A minibinder against a bacterial CoA-binding domain

The target was a CoA-binding domain-containing protein from bacteria.

Target sequence: MSKTLVVGASTNPGRYSNTAIRRLVDNNIETTAFGIRGGTVSGVQIKDNLVDFQNIDTVTLYLSPKNQKEYYQQVVDLKPKRVIFNPGTENPEFYKILENAGIAVEVSCTLVLLATGQY

Starting binder sequence: MSESLKKQYKDLKEDAKILMKMIREARANGESTKRLEKNLRQLLDALKNKEKDFRAAGNDEVTPIIEEIEEFLKNQ

Folding the sequences together gives this model.
Amino acid sequence: MSKTLVVGASTNPGRYSNTAIRRLVDNNIETTAFGIRGGTVSGVQIKDNLVDFQNIDTVTLYLSPKNQKEYYQQVVDLKPKRVIFNPGTENPEFYKILENAGIAVEVSCTLVLLATGQY
Amino acid sequence: MSESLKKQYKDLKEDAKILMKMIREARANGESTKRLEKNLRQLLDALKNKEKDFRAAGNDEVTPIIEEIEEFLKNQ
């Protein structure tokens, strides 16, 4: 079963990453979460260290391009099959890093992919 | 069955409202809305393609929701 890591996770229900976690779980997707403030959403514990994650198929980003910079290598080291750049996270610099590492770049919206059966 | 269609409709409706909110926020911040509009049109297409099925499953609000999304997109 494909495992998803939500990067930029939040317990604030006004954040789109919060909705994404709930929706991933509702769609029976194995869901893990990384965020600097911790907490739990829909039974998923938000961890604050990217090295704690293994066997990640999909990384879905809810971080601004500025906040992505410190995680470039850590995301590459997770060796996901794809990284999804949700609206507001677009980062051509990171696209190039990921593509050079053989990781697929998907510029899309996780909620739309889930709702239309394309995830 | 009809429960799967109710869930799909609920998810599509919620996501459409989220995207409309994102578009309003991006507009307020002077940011491009082009990708968000494309995403909202994908949801609109999904709603329209199954509109009859959603109504038959008991989602009476589907036609008004489609109209709301269409009006929102026109007023960009």

All structures and binding effects described here were computed, not measured.

The first candidate carried L43K. Leu43, on the binder's second helix, rested against the target's Val112. The mutation was predicted to weaken binding greatly, and no reliable bound arrangement emerged. A charged amine was probably a poor substitute for leucine against this nonpolar surface.

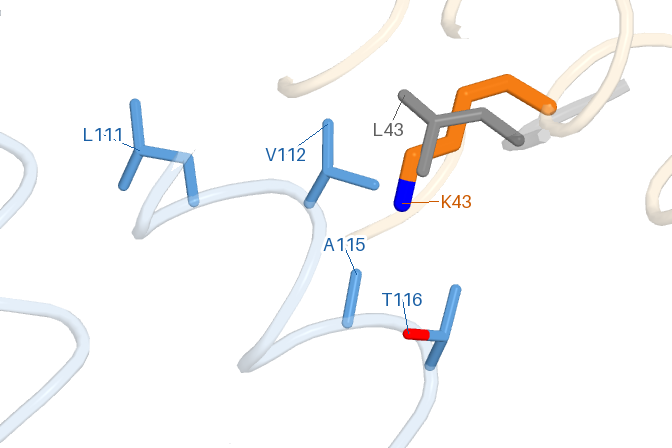
L43K beside the target's Leu111, Val112, Ala115 and Thr116, with the old side chain in gray, the new one in orange and target residues in blue. Each close-up shows one of several predicted models, with close polar atoms joined by dashes; the discussion ignores those that don't recur across predictions.

E14T altered the binder's first helix, where Glu14 formed salt bridges with the target's Arg22 and Arg23. Predicted binding weakened. Threonine only grazed Arg23, and although the binder's Lys7 gained a salt bridge to the target's Asp26, this apparently did not make up for removing an acid beside the arginines.

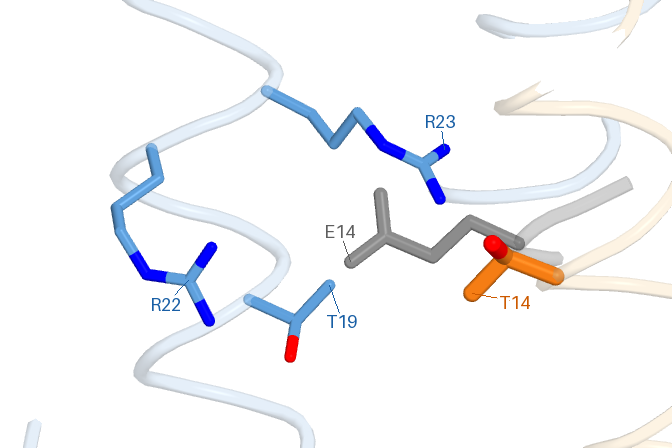
E14T with the target's Thr19, Arg22 and Arg23.

E14W replaced the same arginine-paired glutamate with tryptophan. This was predicted to weaken binding severely, leaving the complex without a dependable model. Like threonine, tryptophan lacked the negative charge, and its bulk may have added a steric penalty.

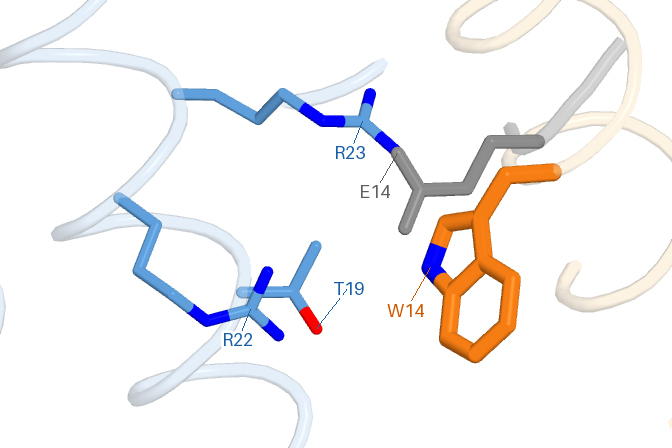
E14W with the target's Thr19, Arg22 and Arg23.

In I18M/M22F/N59I, the binder's Ile18 and Met22 both lay against the target's Tyr16, while its loop residue Asn59 had no lasting target contact. Predicted binding was essentially unchanged, and the starting design remained the parent. Both new first-helix residues kept Tyr16, with Met18 also reaching the target's Leu111 and Phe22 its Pro87. However, the binder's Glu14 lost its bridge to Arg22, and its Arg35 lost polar contacts with the target's Phe85 and Glu90, so gains and losses may have cancelled.

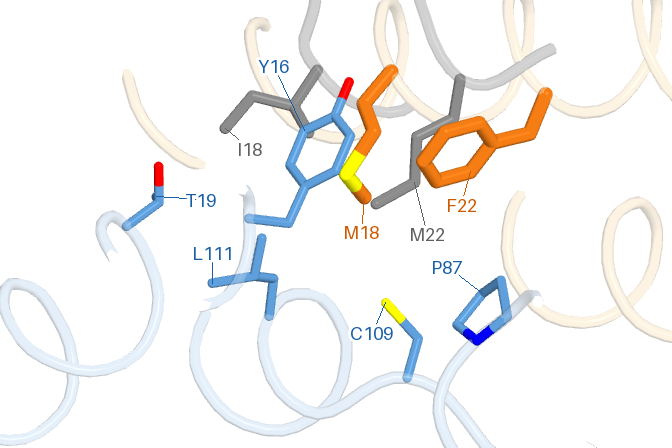
I18M and M22F with the target's Tyr16, Thr19, Pro87, Cys109 and Leu111.

The next candidate was K7Q/R35T/L36I. The binder's Lys7 touched the target's Asp26, and its Leu36 touched Pro87. Arg35, on the second helix, lay along the target's Val107, formed a salt bridge with Glu90 and hydrogen-bonded to the Phe85 backbone. The combination was predicted to weaken binding. Ile36 still met Pro87, but Gln7 made no steady contact, Thr35 scarcely reached Glu90 or Val107, and the binder's Asn39 and Gln42 slipped off Val112. This general loosening was a plausible cause, though no single mutation could be blamed.

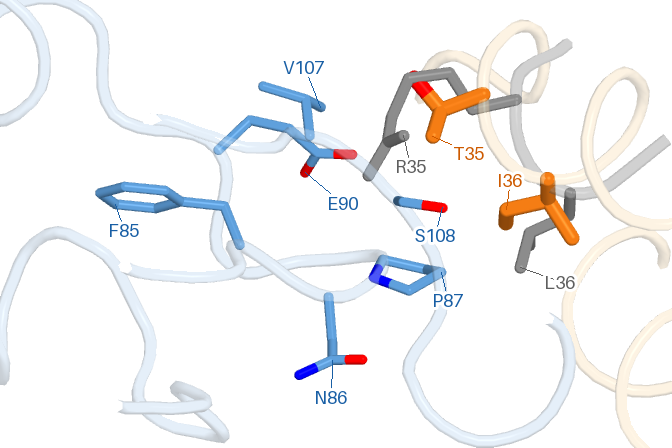
R35T and L36I with the target's Phe85, Pro87, Glu90 and Val107.

D11N changed a first-helix aspartate that lay against the target's Arg23 and formed a salt bridge with it. The mutation was predicted to strengthen binding, and the candidate became the parent. Asn11 hydrogen-bonded to both Arg23 and the target's Asp26, and the binder's Lys7 gained a salt bridge to Asp26. The neutral amide probably relieved repulsion from that acid while still engaging the arginine.

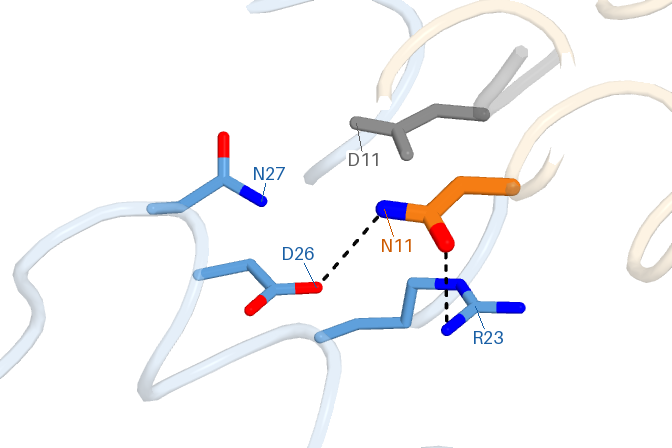
D11N with the target's Arg23, Asp26 and Asn27.

I18S/R35V shortened a side chain on each helix. In the new parent, Ile18 touched the target's Tyr16, Thr19 and Leu111, while Arg35 engaged Glu90, Val107 and the Ser108 backbone. Predicted binding fell sharply, with no trustworthy placement of the binder. Serine may have left a nonpolar patch uncovered, but its effect could not be separated from that of losing the arginine.

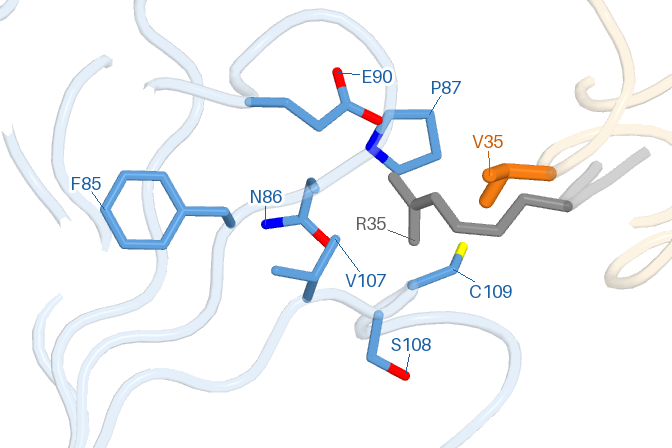
R35V with the target's Pro87, Glu90, Val107 and Ser108.

E25F/Q42Y/L43Y introduced three aromatic rings. The binder's Glu25 had only brushed the target's Tyr16, while Gln42 and Leu43 sat against Val112. The candidate was predicted to weaken binding greatly and gave no convincing complex. Crowding around Val112 was one possible reason, consistent with position 43 being selective about its side chain.

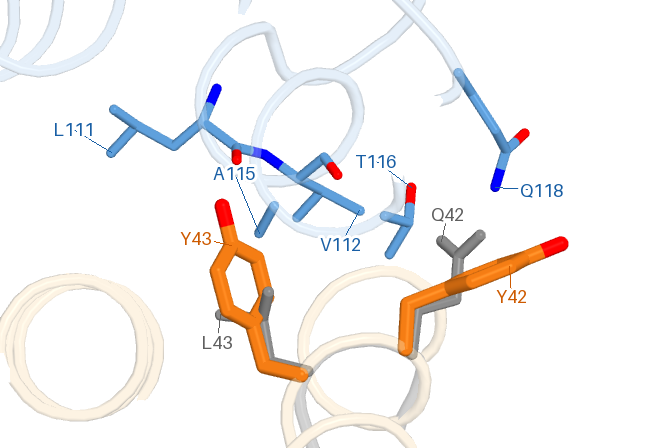
Q42Y and L43Y, laid onto the parent's pose, with the target's Leu111, Val112, Ala115, Thr116 and Gln118.

I18M/N39L changed the binder's Ile18, which met the target's Tyr16, Thr19 and Leu111, and its second-helix Asn39, which met Val112. The pair was predicted to strengthen binding markedly and was carried forward. Met18 retained Tyr16 and Leu111, while Leu39 spread across the target's Ser108, Cys109 and Val112. Covering this largely nonpolar patch with leucine in place of an amide was an attractive explanation, although neither mutation was tested alone. The gain came even though Asn11 lost its hydrogen bond to Asp26 and Glu14 its bridge to Arg22.

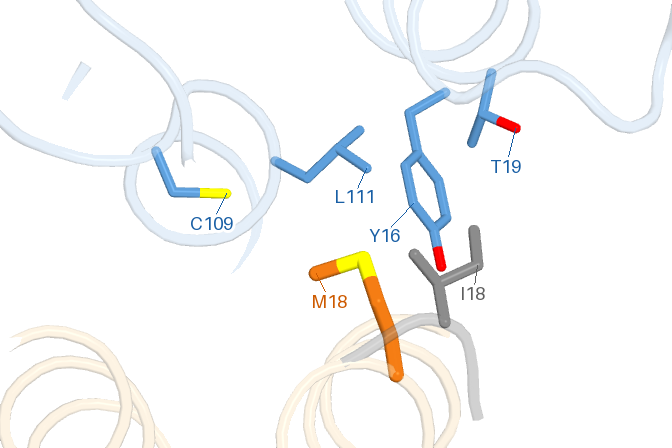
I18M with the target's Tyr16, Thr19, Cys109 and Leu111.

In L19I/R35V/Q42M, the binder's Leu19 and Gln42 had been only marginally in contact with the target's Val112. Arg35 held the Glu90 salt bridge, lay against Pro87 and Val107, and hydrogen-bonded to the backbone of the target's Phe85, Asn86 and Ser108. Predicted binding strengthened again, making this the parent. Ile19 and Met42 both settled against Val112, and Val35 kept only Val107. Better nonpolar packing may have outweighed the lost polar network, which would have been costly to desolvate. Since R35V was tolerated here, I18S became the likelier cause of the earlier I18S/R35V result.

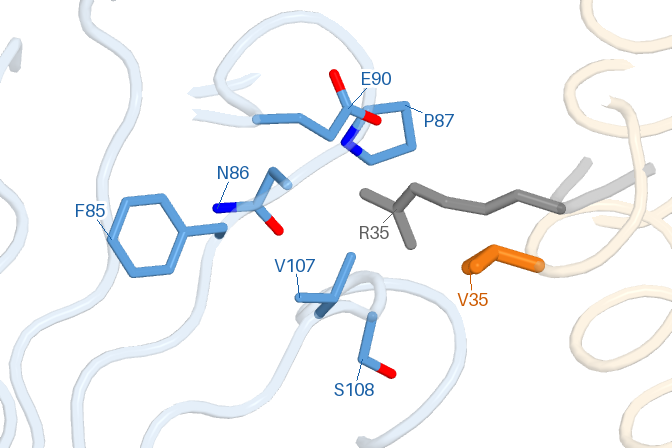
R35V with the target's Phe85, Asn86, Pro87, Glu90, Val107 and Ser108.

D15S/M42Y/L43A followed. The binder's Asp15, on the first helix, formed a salt bridge with the target's Arg23 and touched Leu111, while Met42 and Leu43 covered Val112. A large weakening of binding was predicted. Ser15 made only glancing contacts, Tyr42 lay against the target's Gln118, and Ala43 hardly reached Thr116. Both second-helix positions had thus let go of Val112, which probably mattered.

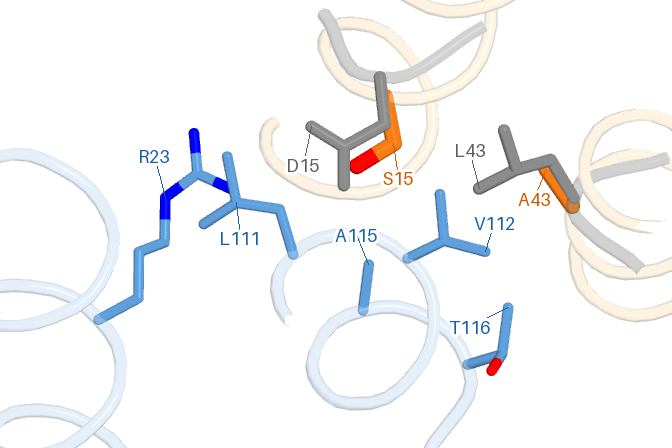
D15S and L43A with the target's Arg23, Leu111, Val112, Ala115 and Thr116.

N11Y placed a ring where the binder's Asn11 rested on the target's Arg23. Predicted binding stayed about the same, and the parent was kept. Tyr11 also lay against Arg23, suggesting that this position could accept uncharged side chains of quite different sizes.

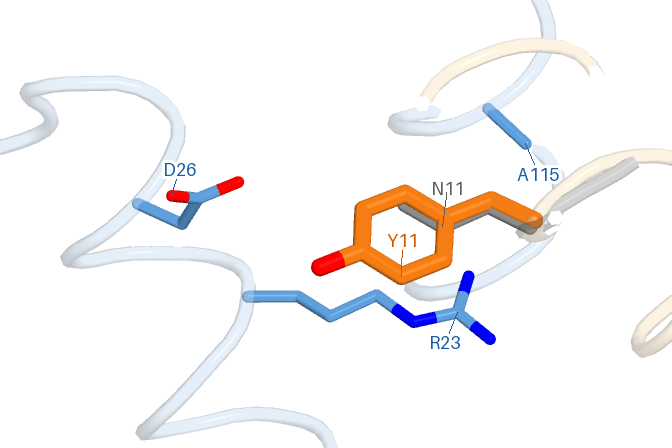
N11Y with the target's Arg23, Asp26 and Ala115.

K7R/D15S/M22F was confined to the first helix. Lys7 lightly touched the target's Asp26, Asp15 engaged Arg23 and Leu111, and Met22 met Tyr16 and Pro87. The candidate was predicted to leave binding much as it was and was not adopted. Arg7 and Phe22 reproduced the old contacts, while Ser15 gave up the salt bridge. That bridge therefore seemed dispensable, pointing to M42Y or L43A as the main liability in D15S/M42Y/L43A.

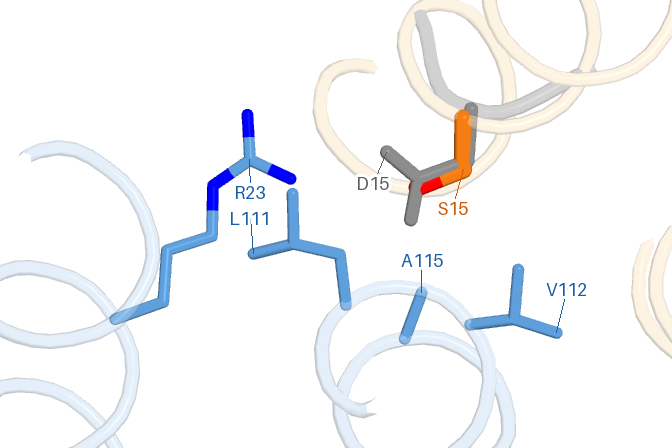
D15S with the target's Arg23, Leu111, Val112 and Ala115.

L12I/D15L/D45N changed the binder's Leu12, which touched the target's Ala115, along with the Arg23-paired Asp15 and Asp45, which had no persistent target contact. No appreciable change in binding was predicted, so the parent stood. Ile12 kept Ala115, and Leu15 exchanged the salt bridge for packing against Leu111 and Val112. Meanwhile the binder's Met18 lost Leu111 and its Ile19 lost Val112, so the new leucine may simply have taken over surface that was already covered.

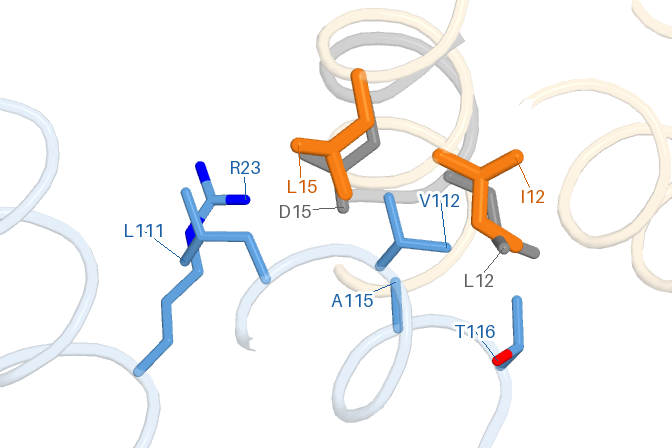
D15L and L12I with the target's Arg23, Leu111, Val112, Ala115 and Thr116.

L12V/L36A trimmed two binder leucines, Leu12 against the target's Ala115 and Leu36 against Pro87. This was predicted to weaken binding substantially. Val12 still reached Ala115, whereas Ala36 lost Pro87 and only skimmed Tyr16. Uncovering the proline was the more evident cause, although smaller side chains at either position could also have loosened the binder's own fold.

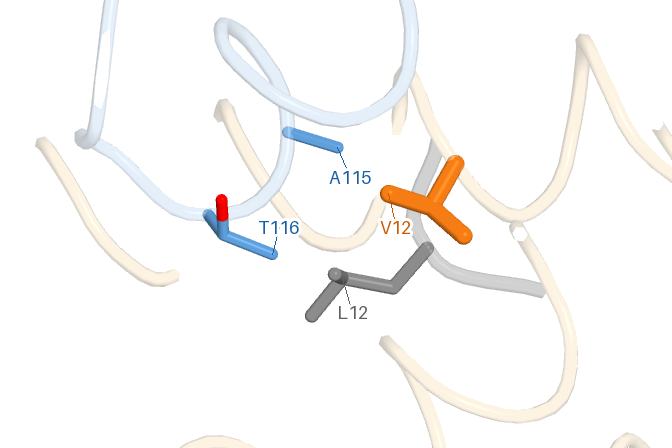
L12V with the target's Ala115 and Thr116.

M1S/M22F/N59V combined a change at the binder's Met22, which lay against the target's Tyr16 and Pro87, with changes at Met1 and Asn59, loop residues that made no steady target contact. The candidate was predicted to strengthen binding and replaced the parent. Phe22 had the same partners as methionine, and Ser1 and Val59 remained uninvolved, so the contacts did not explain the gain. An aromatic ring suits tyrosine and proline neighbours, but M22F had appeared in two neutral candidates and could not be given the credit alone.

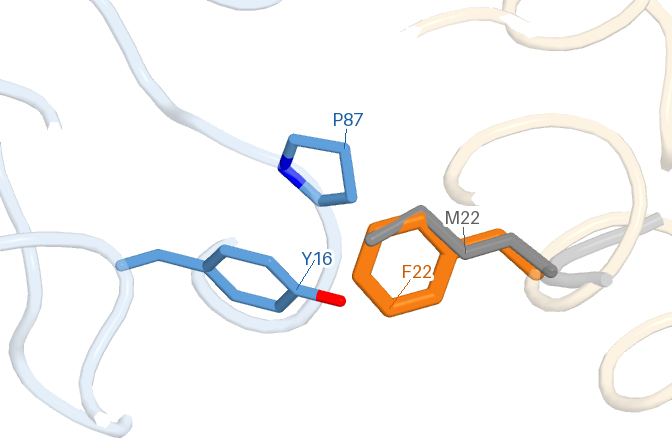
M22F with the target's Tyr16 and Pro87.

This candidate was the best overall, with a confidently modelled interface and much stronger predicted binding than the starting design. It carried M1S/D11N/I18M/L19I/M22F/R35V/N39L/Q42M/N59V.

Final binder sequence: SSESLKKQYKNLKEDAKMIMKFIREARANGESTKVLEKLLRMLLDALKNKEKDFRAAGVDEVTPIIEEIEEFLKNQ

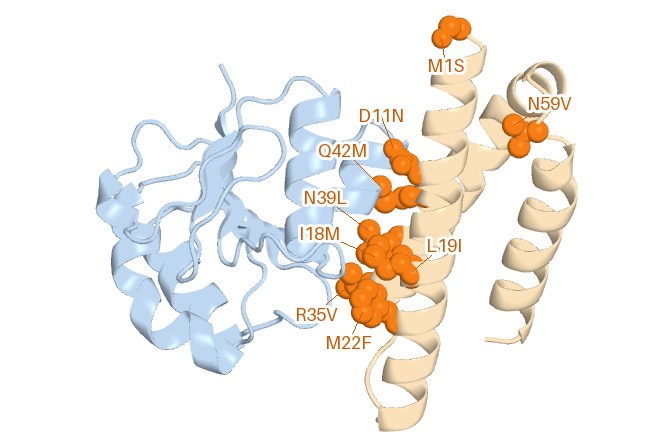
The final complex, with the target in pale blue, the binder in pale orange and side chains that differ from the starting design as orange spheres.

The predictions favored continuous nonpolar cover over the target's Tyr16, Pro87 and the stretch from Val107 to Thr116. Around Val112, that meant aliphatic binder residues: Ile19, Leu39 and Leu43, with Met42 alongside, which reached Gln118 in the final model. Tyr16 was suited by methionine or isoleucine at binder position 18 and phenylalanine or methionine at 22. Leu36 covered Pro87, leucine or isoleucine at 12 met Ala115, and valine at 35 sufficed against Val107 once the neighbouring packing was in place.

At the target's charged edge, around Arg22, Arg23 and Asp26, the predictions favored an uncharged residue at binder position 11, a retained basic residue at 7 and glutamate at 14, although Glu14 was not a steady contact in the final model. Position 15 was more permissive. The changes to avoid were replacing Glu14 with threonine or tryptophan and replacing Leu43 with a charged, aromatic or very small residue. Tyrosine at 42, serine at 18 and the shortening of Leu12 and Leu36 were also suspect, although each was seen only in combination with other mutations.